# Reading a nanobody interface with SecD

The target sequence, from the Burkholderiales preprotein translocase subunit SecD: MKAEAVLPDHVNRVEIDGVSIRKGTVAAFLASARVWTDAQAAAHAREEAERDLLDTLPSLRVLGLFDVLEIRDARLRAFVDAH

The starting nanobody: EVQLVESGGGVVQPGGSLRLSCAASGFISRINISYWYRQAAGIERELIAKIDSGGKTTYADSVKGRFTISRDNSENTMYLQMNSLRAEDTGLYYCVKIDVFLFAIFGTPPVWGQGTLVTVSS

The predicted pose of the binder on its target:
Amino acid sequence: MKAEAVLPDHVNRVEIDGVSIRKGTVAAFLASARVWTDAQAAAHAREEAERDLLDTLPSLRVLGLFDVLEIRDARLRAFVDAH
Amino acid sequence: EVQLVESGGGVVQPGGSLRLSCAASGFISRINISYWYRQAAGIERELIAKIDSGGKTTYADSVKGRFTISRDNSENTMYLQMNSLRAEDTGLYYCVKIDVFLFAIFGTPPVWGQGTLVTVSS
């Protein structure tokens, strides 16, 4: 596909209200949250998961995820609420 | 499952107008992004108009000022008003929608209609 031809079938991000939403961002949040809350994960892996979590938050908020769901893990919930 | 059906295509003289409709059957999230694409014979499909869930519209330069994308209050029907039509506007016009929730959760690809033919000839 030529660089100037953008087809919806190959789109990896869409924009809603000025917020870019990545394909599968809810799954990315969950995967990153599992690493972030894993007491046995290496510190480097948790640091990477933290960056990935932060990357997903604007998308999840514009989608209204936290308007209808609450994070059960208290430490993760506090982290998400602080950012 | 969602199906999209375009209508309103036809033969029109240069300078004329047409209004295309896109009806969605089945459920689609109110948070969706909708597009019109067109394809002339032998050419790749061209994005010509986009409307997001908040109503923000974007147009290709080739149609800006002549075409208007809109949707009704129910958001189950989308339109493309085409004015000042030219021979180069001839092509098969597709409506396309992305359900943003399904995209964000499952990576669900866009849904395409079968297209409606627009022919601009004297």

The site on SecD combines strands carrying V14, I16 and I21, loops carrying L7, P8, D9 and G24, and helices carrying T25, V26 and L63. The nanobody's CDR3 loop lies across it, making hydrophobic contacts and backbone hydrogen bonds, while its framework residues Y37 and W112 meet the target around P8. Numbering is sequential along each chain and follows no antibody scheme.

All structures and outcomes here are computed, and none has been checked by experiment. Each trial changes the working design, the best nanobody so far.

## 1. G54T

G54, in CDR2, has no stable contact with SecD. What happens when G54T gives it a side chain?

The variant is predicted to bind more tightly and becomes the working design. T54 grazes target I16 and D17, and the nanobody's R45 now rests on target L7. These contacts may help, or threonine may steady a loop that glycine leaves flexible.

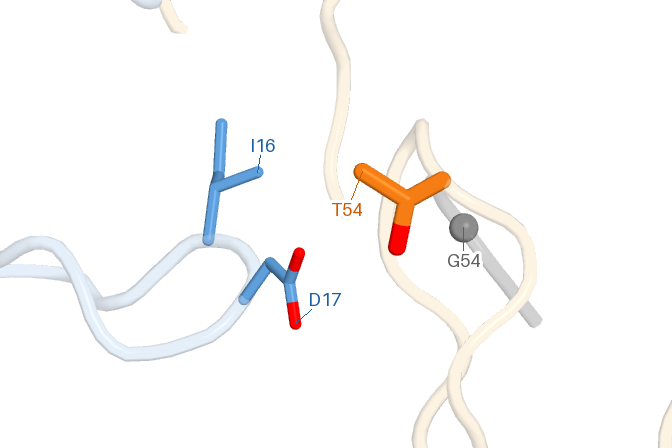
G54T beside target I16 and D17, with the old residue in gray, the new side chain in orange and target residues in blue. Only one of the repeated predictions is pictured each time, with dashes for its possible hydrogen bonds; some don't hold up in repeat predictions, and the text doesn't count them.

## 2. S53L

Next door in CDR2, S53 just brushes target I16. How does S53L, a larger and more hydrophobic side chain, fare there?

It scores below the working design, so serine stays. The model cannot place this variant with confidence, leaving no contacts to interpret. Leucine may fit this part of the loop poorly, despite its hydrophobic neighbor.

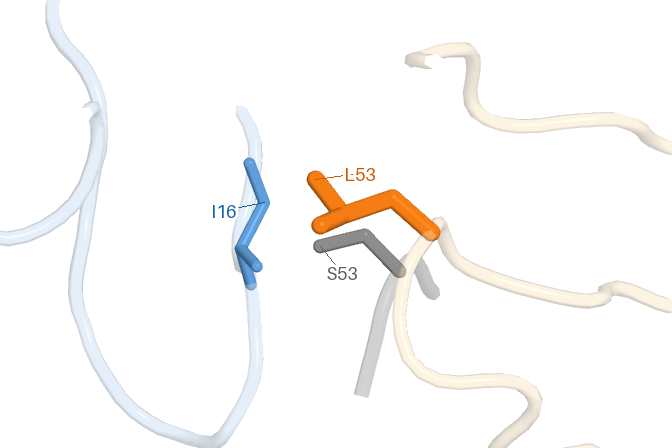
S53L beside target I16.

## 3. F101Y

F101, in CDR3, rests against target L63. What does F101Y do by adding a hydroxyl to the ring?

Predicted binding is about the same, and phenylalanine stays. Y101 only skims target L63, while the nanobody's K56 gains contact with target D17. The two shifts may offset each other.

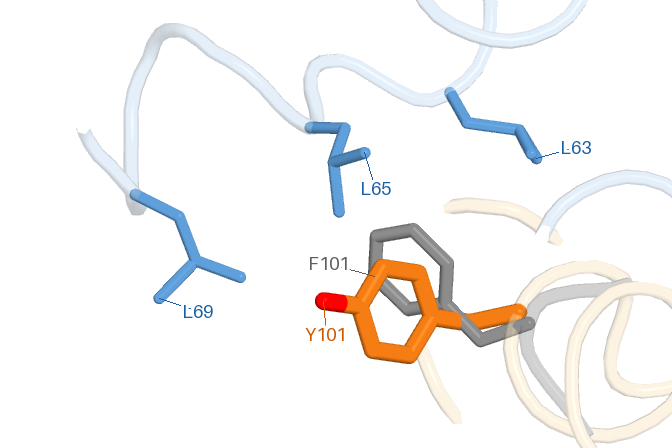
F101Y with target L63, L65 and L69.

## 4. I98W/V100R/F103Q

In CDR3, I98 grazes target V14, and V100 sits on target V14, I16, I21 and L63. F103 lies against target N12, R13, V14, R22 and K23, its backbone hydrogen-bonded to that of G24. What follows from I98W/V100R/F103Q?

The trio is predicted to diminish binding sharply and is dropped. No reliable pose emerges. A charge in a hydrophobic patch, a lost ring and added bulk are all plausible causes, which this trial cannot separate.

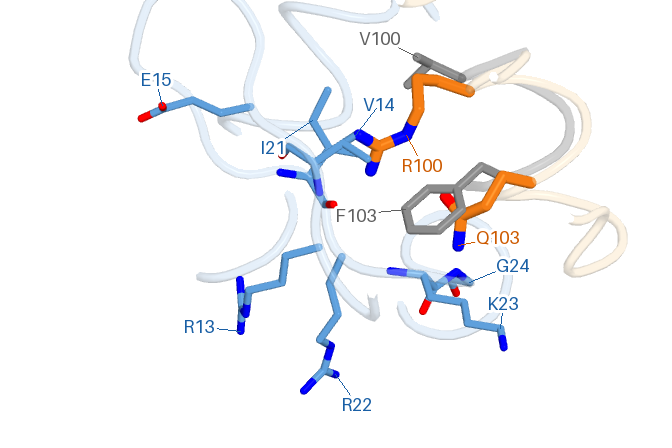
F103Q and V100R, laid onto the earlier design's pose, near target R13 to E15 and I21 to G24.

## 5. F103Y

Take the nanobody's F103 alone, lying against target N12 to V14, R22 and K23. How does that spot respond to F103Y?

The variant scores about level with the working design and is not adopted. Y103 hydrogen-bonds to the backbone of target V11, N12 and R13, keeps the G24 bond, and still touches R13, V14 and K23. The nanobody's T54 and A104 also settle onto target D17 and L63, respectively. The new hydrogen bonds may only repay the cost of taking the hydroxyl out of water.

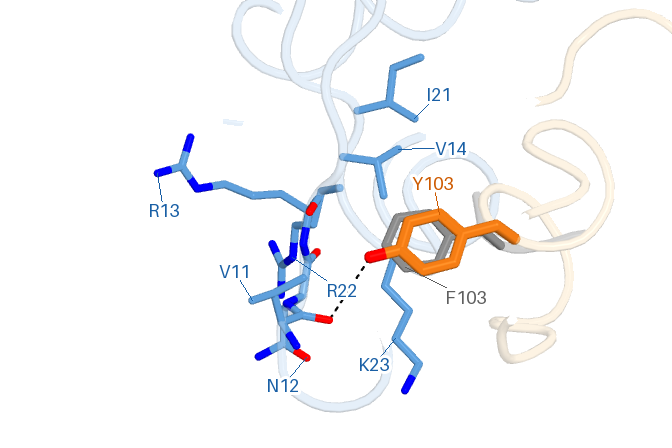
F103Y with target V11 to V14 and I21 to K23.

## 6. I98L

The nanobody's I98 makes only glancing contact with target V14. Does I98L, which moves a branch without altering size, matter?

It is predicted to boost binding and is carried forward. L98 lightly touches target P8 and V14, while the nanobody's D52 loses a hydrogen bond to the backbone of target D17. These contacts do not readily explain the gain; leucine may simply sit more comfortably at the base of CDR3.

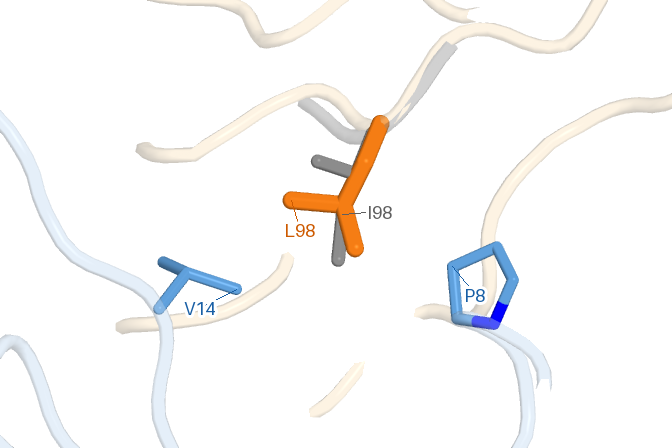
I98L with target P8 and V14.

## 7. P110A

Late in CDR3, P110 leans on target P8 and D9. What comes of removing its ring with P110A?

The variant is predicted to bind more weakly, so proline remains. A110 still touches target P8 but meets D9 through a backbone hydrogen bond instead. The nanobody's L98 settles onto target V14, and its F103 loses target V11. Proline probably supplies both contact surface and useful stiffness.

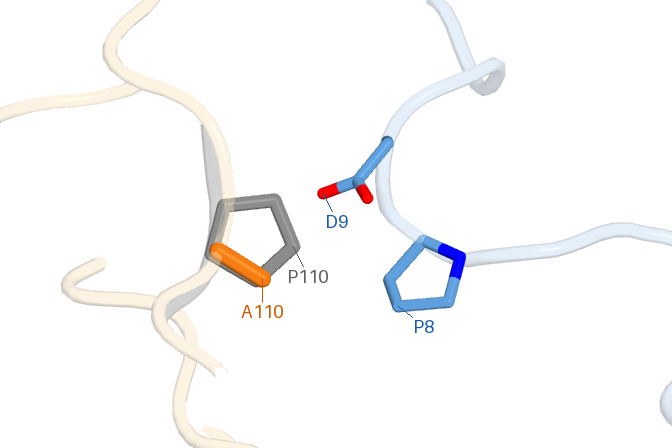
P110A with target P8 and D9.

## 8. A104I

A104, in CDR3, forms backbone-to-backbone hydrogen bonds with target G24, T25 and V26 and touches L63. What does the extra hydrophobic bulk of A104I bring?

This variant scores far below the working design and is set aside, with no trustworthy pose. Backbone pairing requires a close approach, which a branched side chain probably obstructs.

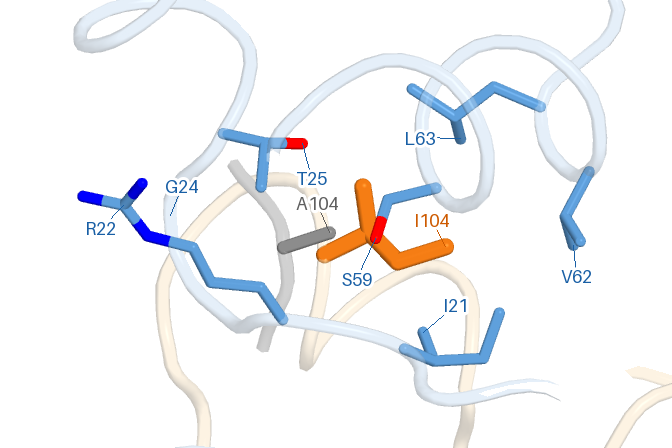
A104I with nearby target residues, including G24, T25, V62 and L63.

## 9. F103T

The nanobody's F103 now spans target V11 to V14 and K23, and keeps its backbone bond to G24. How does the small, polar side chain of F103T compare?

It is predicted to bind far more weakly, and F103 stays. The nanobody adopts a different pose, with T103 against target I21 and L63. Since tyrosine is tolerated here, a large ring seems to help anchor the original arrangement.

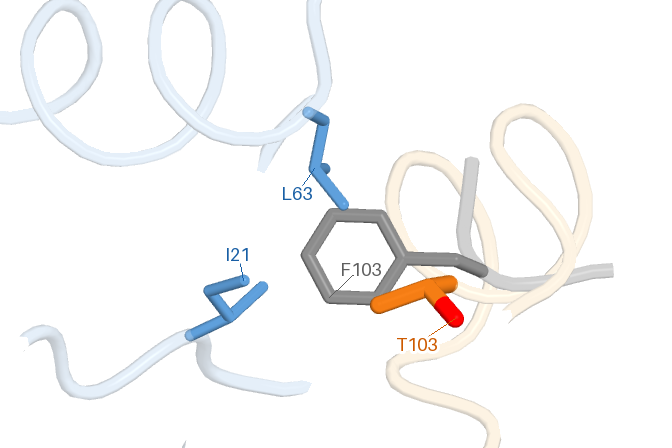
F103T with target I21 and L63, the earlier nanobody laid onto the variant's pose.

## 10. S53T

Back in CDR2, S53 still barely reaches target I16. What is the effect of S53T, a single added methyl group?

The change is predicted to diminish binding greatly and is discarded. T53 does press on target I16, and L98 on target V14, but the nanobody's I31, I33 and V100 lose their hold on target L63, I16 and I21, respectively. A local gain apparently disturbs the fit elsewhere.

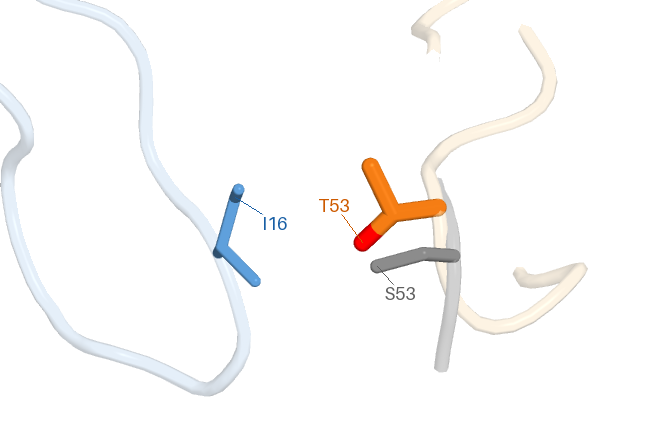
S53T beside target I16.

## 11. S53P/T58V/F101W

In CDR2, S53 brushes target I16 and T58 touches target M1, while in CDR3, F101 rests on target L63. Where does S53P/T58V/F101W land?

It scores above the working design, and all three changes are carried forward. W101 spreads over target L63, L65 and V68 and hydrogen-bonds to the L63 backbone. P53 sits against target I16, and V58 has no lasting contact. The nanobody's I33 loses target I16, and its V100 loses target V14.

Tryptophan's broad ring and NH group plausibly suit this hydrophobic patch, and proline may shape CDR2 in a way leucine and threonine cannot. No single change can be given the credit, however.

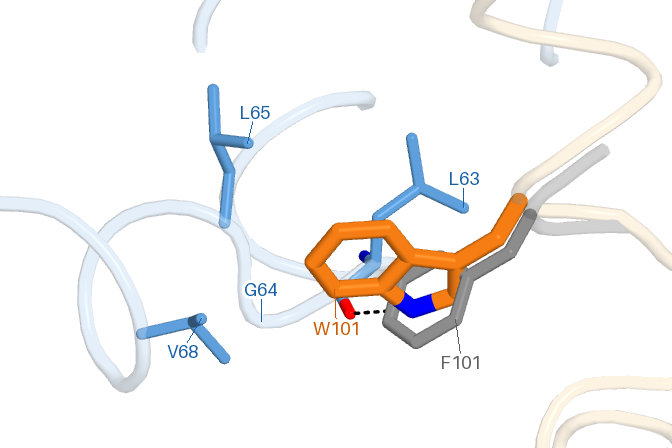
F101W with target L63, G64, L65 and V68.

## 12. L98K/I105L/G107L

Within CDR3, L98 skims target P8, I105 rests on target V26, and G107 grazes target K23. What should we expect from L98K/I105L/G107L?

The variant is predicted to bind much more weakly and is not kept. Its placement is too uncertain to read contacts from. Lysine may bury a charge, L105 may fit target V26 less well, or the loop may need glycine's flexibility.

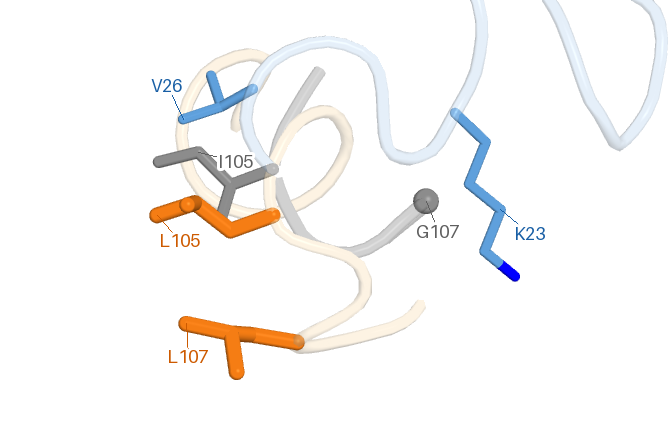
I105L and G107L with target K23 and V26.

## 13. P53I/I105F/P110H

The nanobody's P53 touches target I16, its I105 touches target V26, and its P110 touches target P8 and D9. What if P53I/I105F/P110H enlarges all three?

The result scores far below the working design, which stands. I53 keeps target I16, F105 reaches target L65 as well as V26, and H110 touches target P8 and hydrogen-bonds to its backbone. The nanobody's I33, L98 and W112 gain contacts, but its Y37, V100 and F103 lose target L7, I21 and V11, respectively. Removing both prolines may loosen the loops, though the contacts alone do not explain so large a drop.

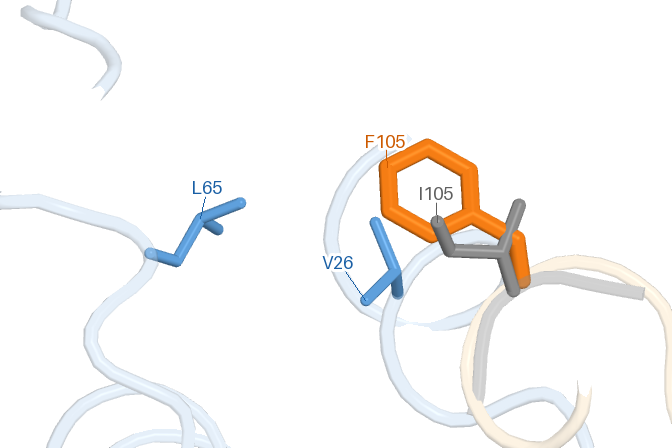
I105F with target V26 and L65.

## 14. D52N/T54D/F103L

In CDR2, D52 and T54 both brush target I16 and D17, with D52 also reaching E15. In CDR3, F103 lies against target V11 to V14, R22 and K23. How does D52N/T54D/F103L play out?

Together the changes are predicted to diminish binding steeply, and none is kept. N52 has no stable contact, and D54 puts a negative charge near target D17. L103 retains the bond to target G24 but rests only on V14 and K23. Other contacts shuffle, with the nanobody's V100 trading target I16 for V14 and its A104 losing target L63. Charge repulsion and the missing ring are both plausible causes.

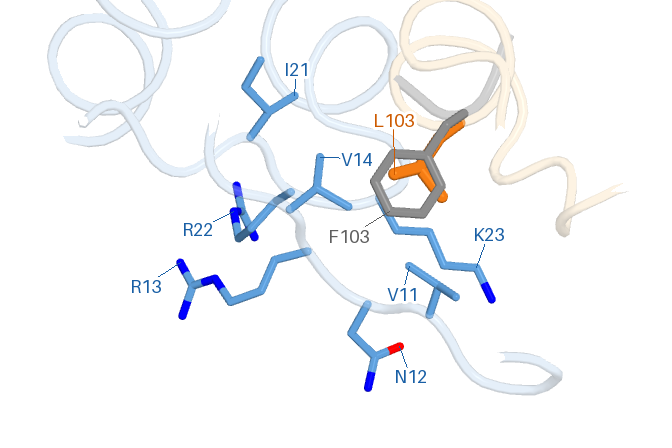
F103L with target V11 to V14 and I21 to K23.

## 15. Y35R/W101Q/G107N

Y35, in CDR1, leans on target P8. In CDR3, W101 covers target L63, L65 and V68, and G107 skims target K23. What does the more polar set Y35R/W101Q/G107N do?

Far weaker binding is predicted, without a dependable pose, so the working design is unchanged. Taking aromatic rings off two hydrophobic surfaces is a likely cost, and replacing the glycine may add to it.

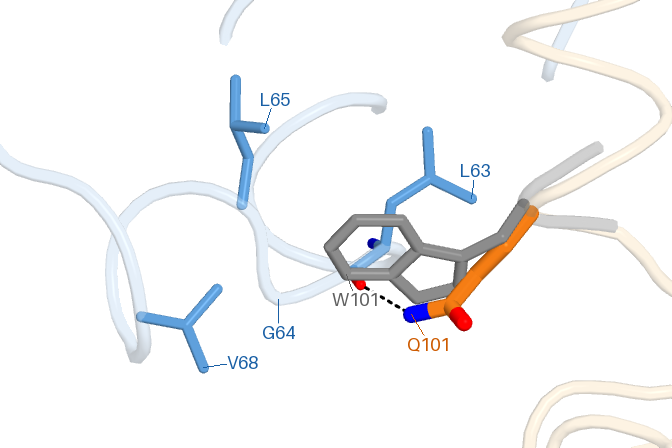
W101Q with target L63, G64, L65 and V68.

## 16. D52I/L98W/F103Y

The nanobody's D52 grazes target E15 to D17, its L98 grazes target P8, and its F103 lies against target V11 to V14, R22 and K23. How does D52I/L98W/F103Y fare?

It scores far below the working design and is dropped; the model finds no convincing placement. Because F103Y alone is about neutral in trial 5, suspicion falls on D52I, L98W or the combination. Tryptophan at 98 also appears in trial 4, but is never tested alone.

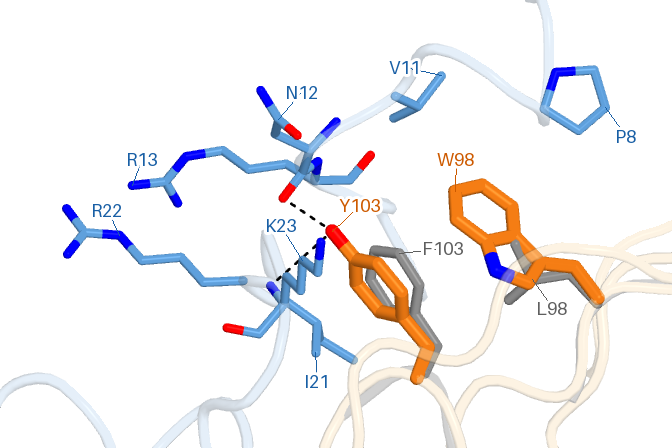
F103Y and L98W with target P8, V11 to R13 and I21 to K23.

## What SecD wants from a binder

The best design overall is the one from trial 11: EVQLVESGGGVVQPGGSLRLSCAASGFISRINISYWYRQAAGIERELIAKIDPTGKTVYADSVKGRFTISRDNSENTMYLQMNSLRAEDTGLYYCVKLDVWLFAIFGTPPVWGQGTLVTVSS

It carries S53P/G54T/T58V/I98L/F101W and is predicted to bind far more tightly than the starting nanobody.

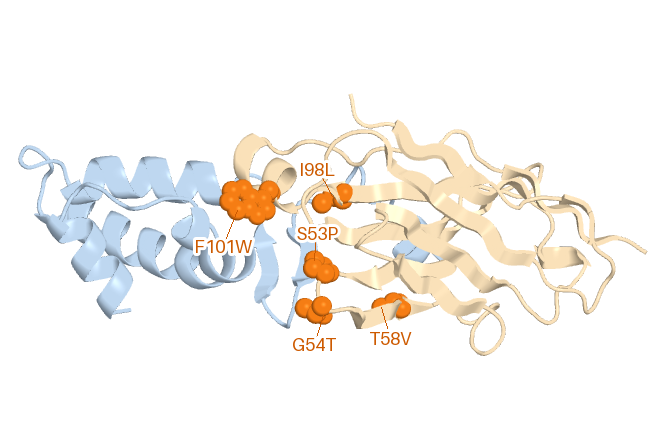
The whole final complex, with SecD in pale blue, the nanobody in pale orange and side chains that differ from the start as orange spheres.

The predictions favor an interface carried by CDR3. Position 103 suits phenylalanine or tyrosine against target R13, V14 and K23. Position 104 suits a small alanine, where the backbone pairs with target G24 to V26. An aromatic residue at 101 meets target L63, with tryptophan also reaching L65 and V68. Hydrophobic V100 and I105 flank these contacts, though neither is tested alone.

Around this core, the predictions favor leucine over isoleucine at 98 and proline at 110, which joins the nanobody's Y35, Y37, R45 and W112 along target L7 to D9. In CDR2, they favor threonine at 54 and either serine or, within the combination tested, proline at 53.

They disfavor leucine or threonine at 53, bulk at 104, and loss of the ring at 103 or 110. Less certainly, since the evidence comes from combined changes, they also disfavor tryptophan at 98, positive charge at 35, 98 or 100, and an acidic side chain beside target D17.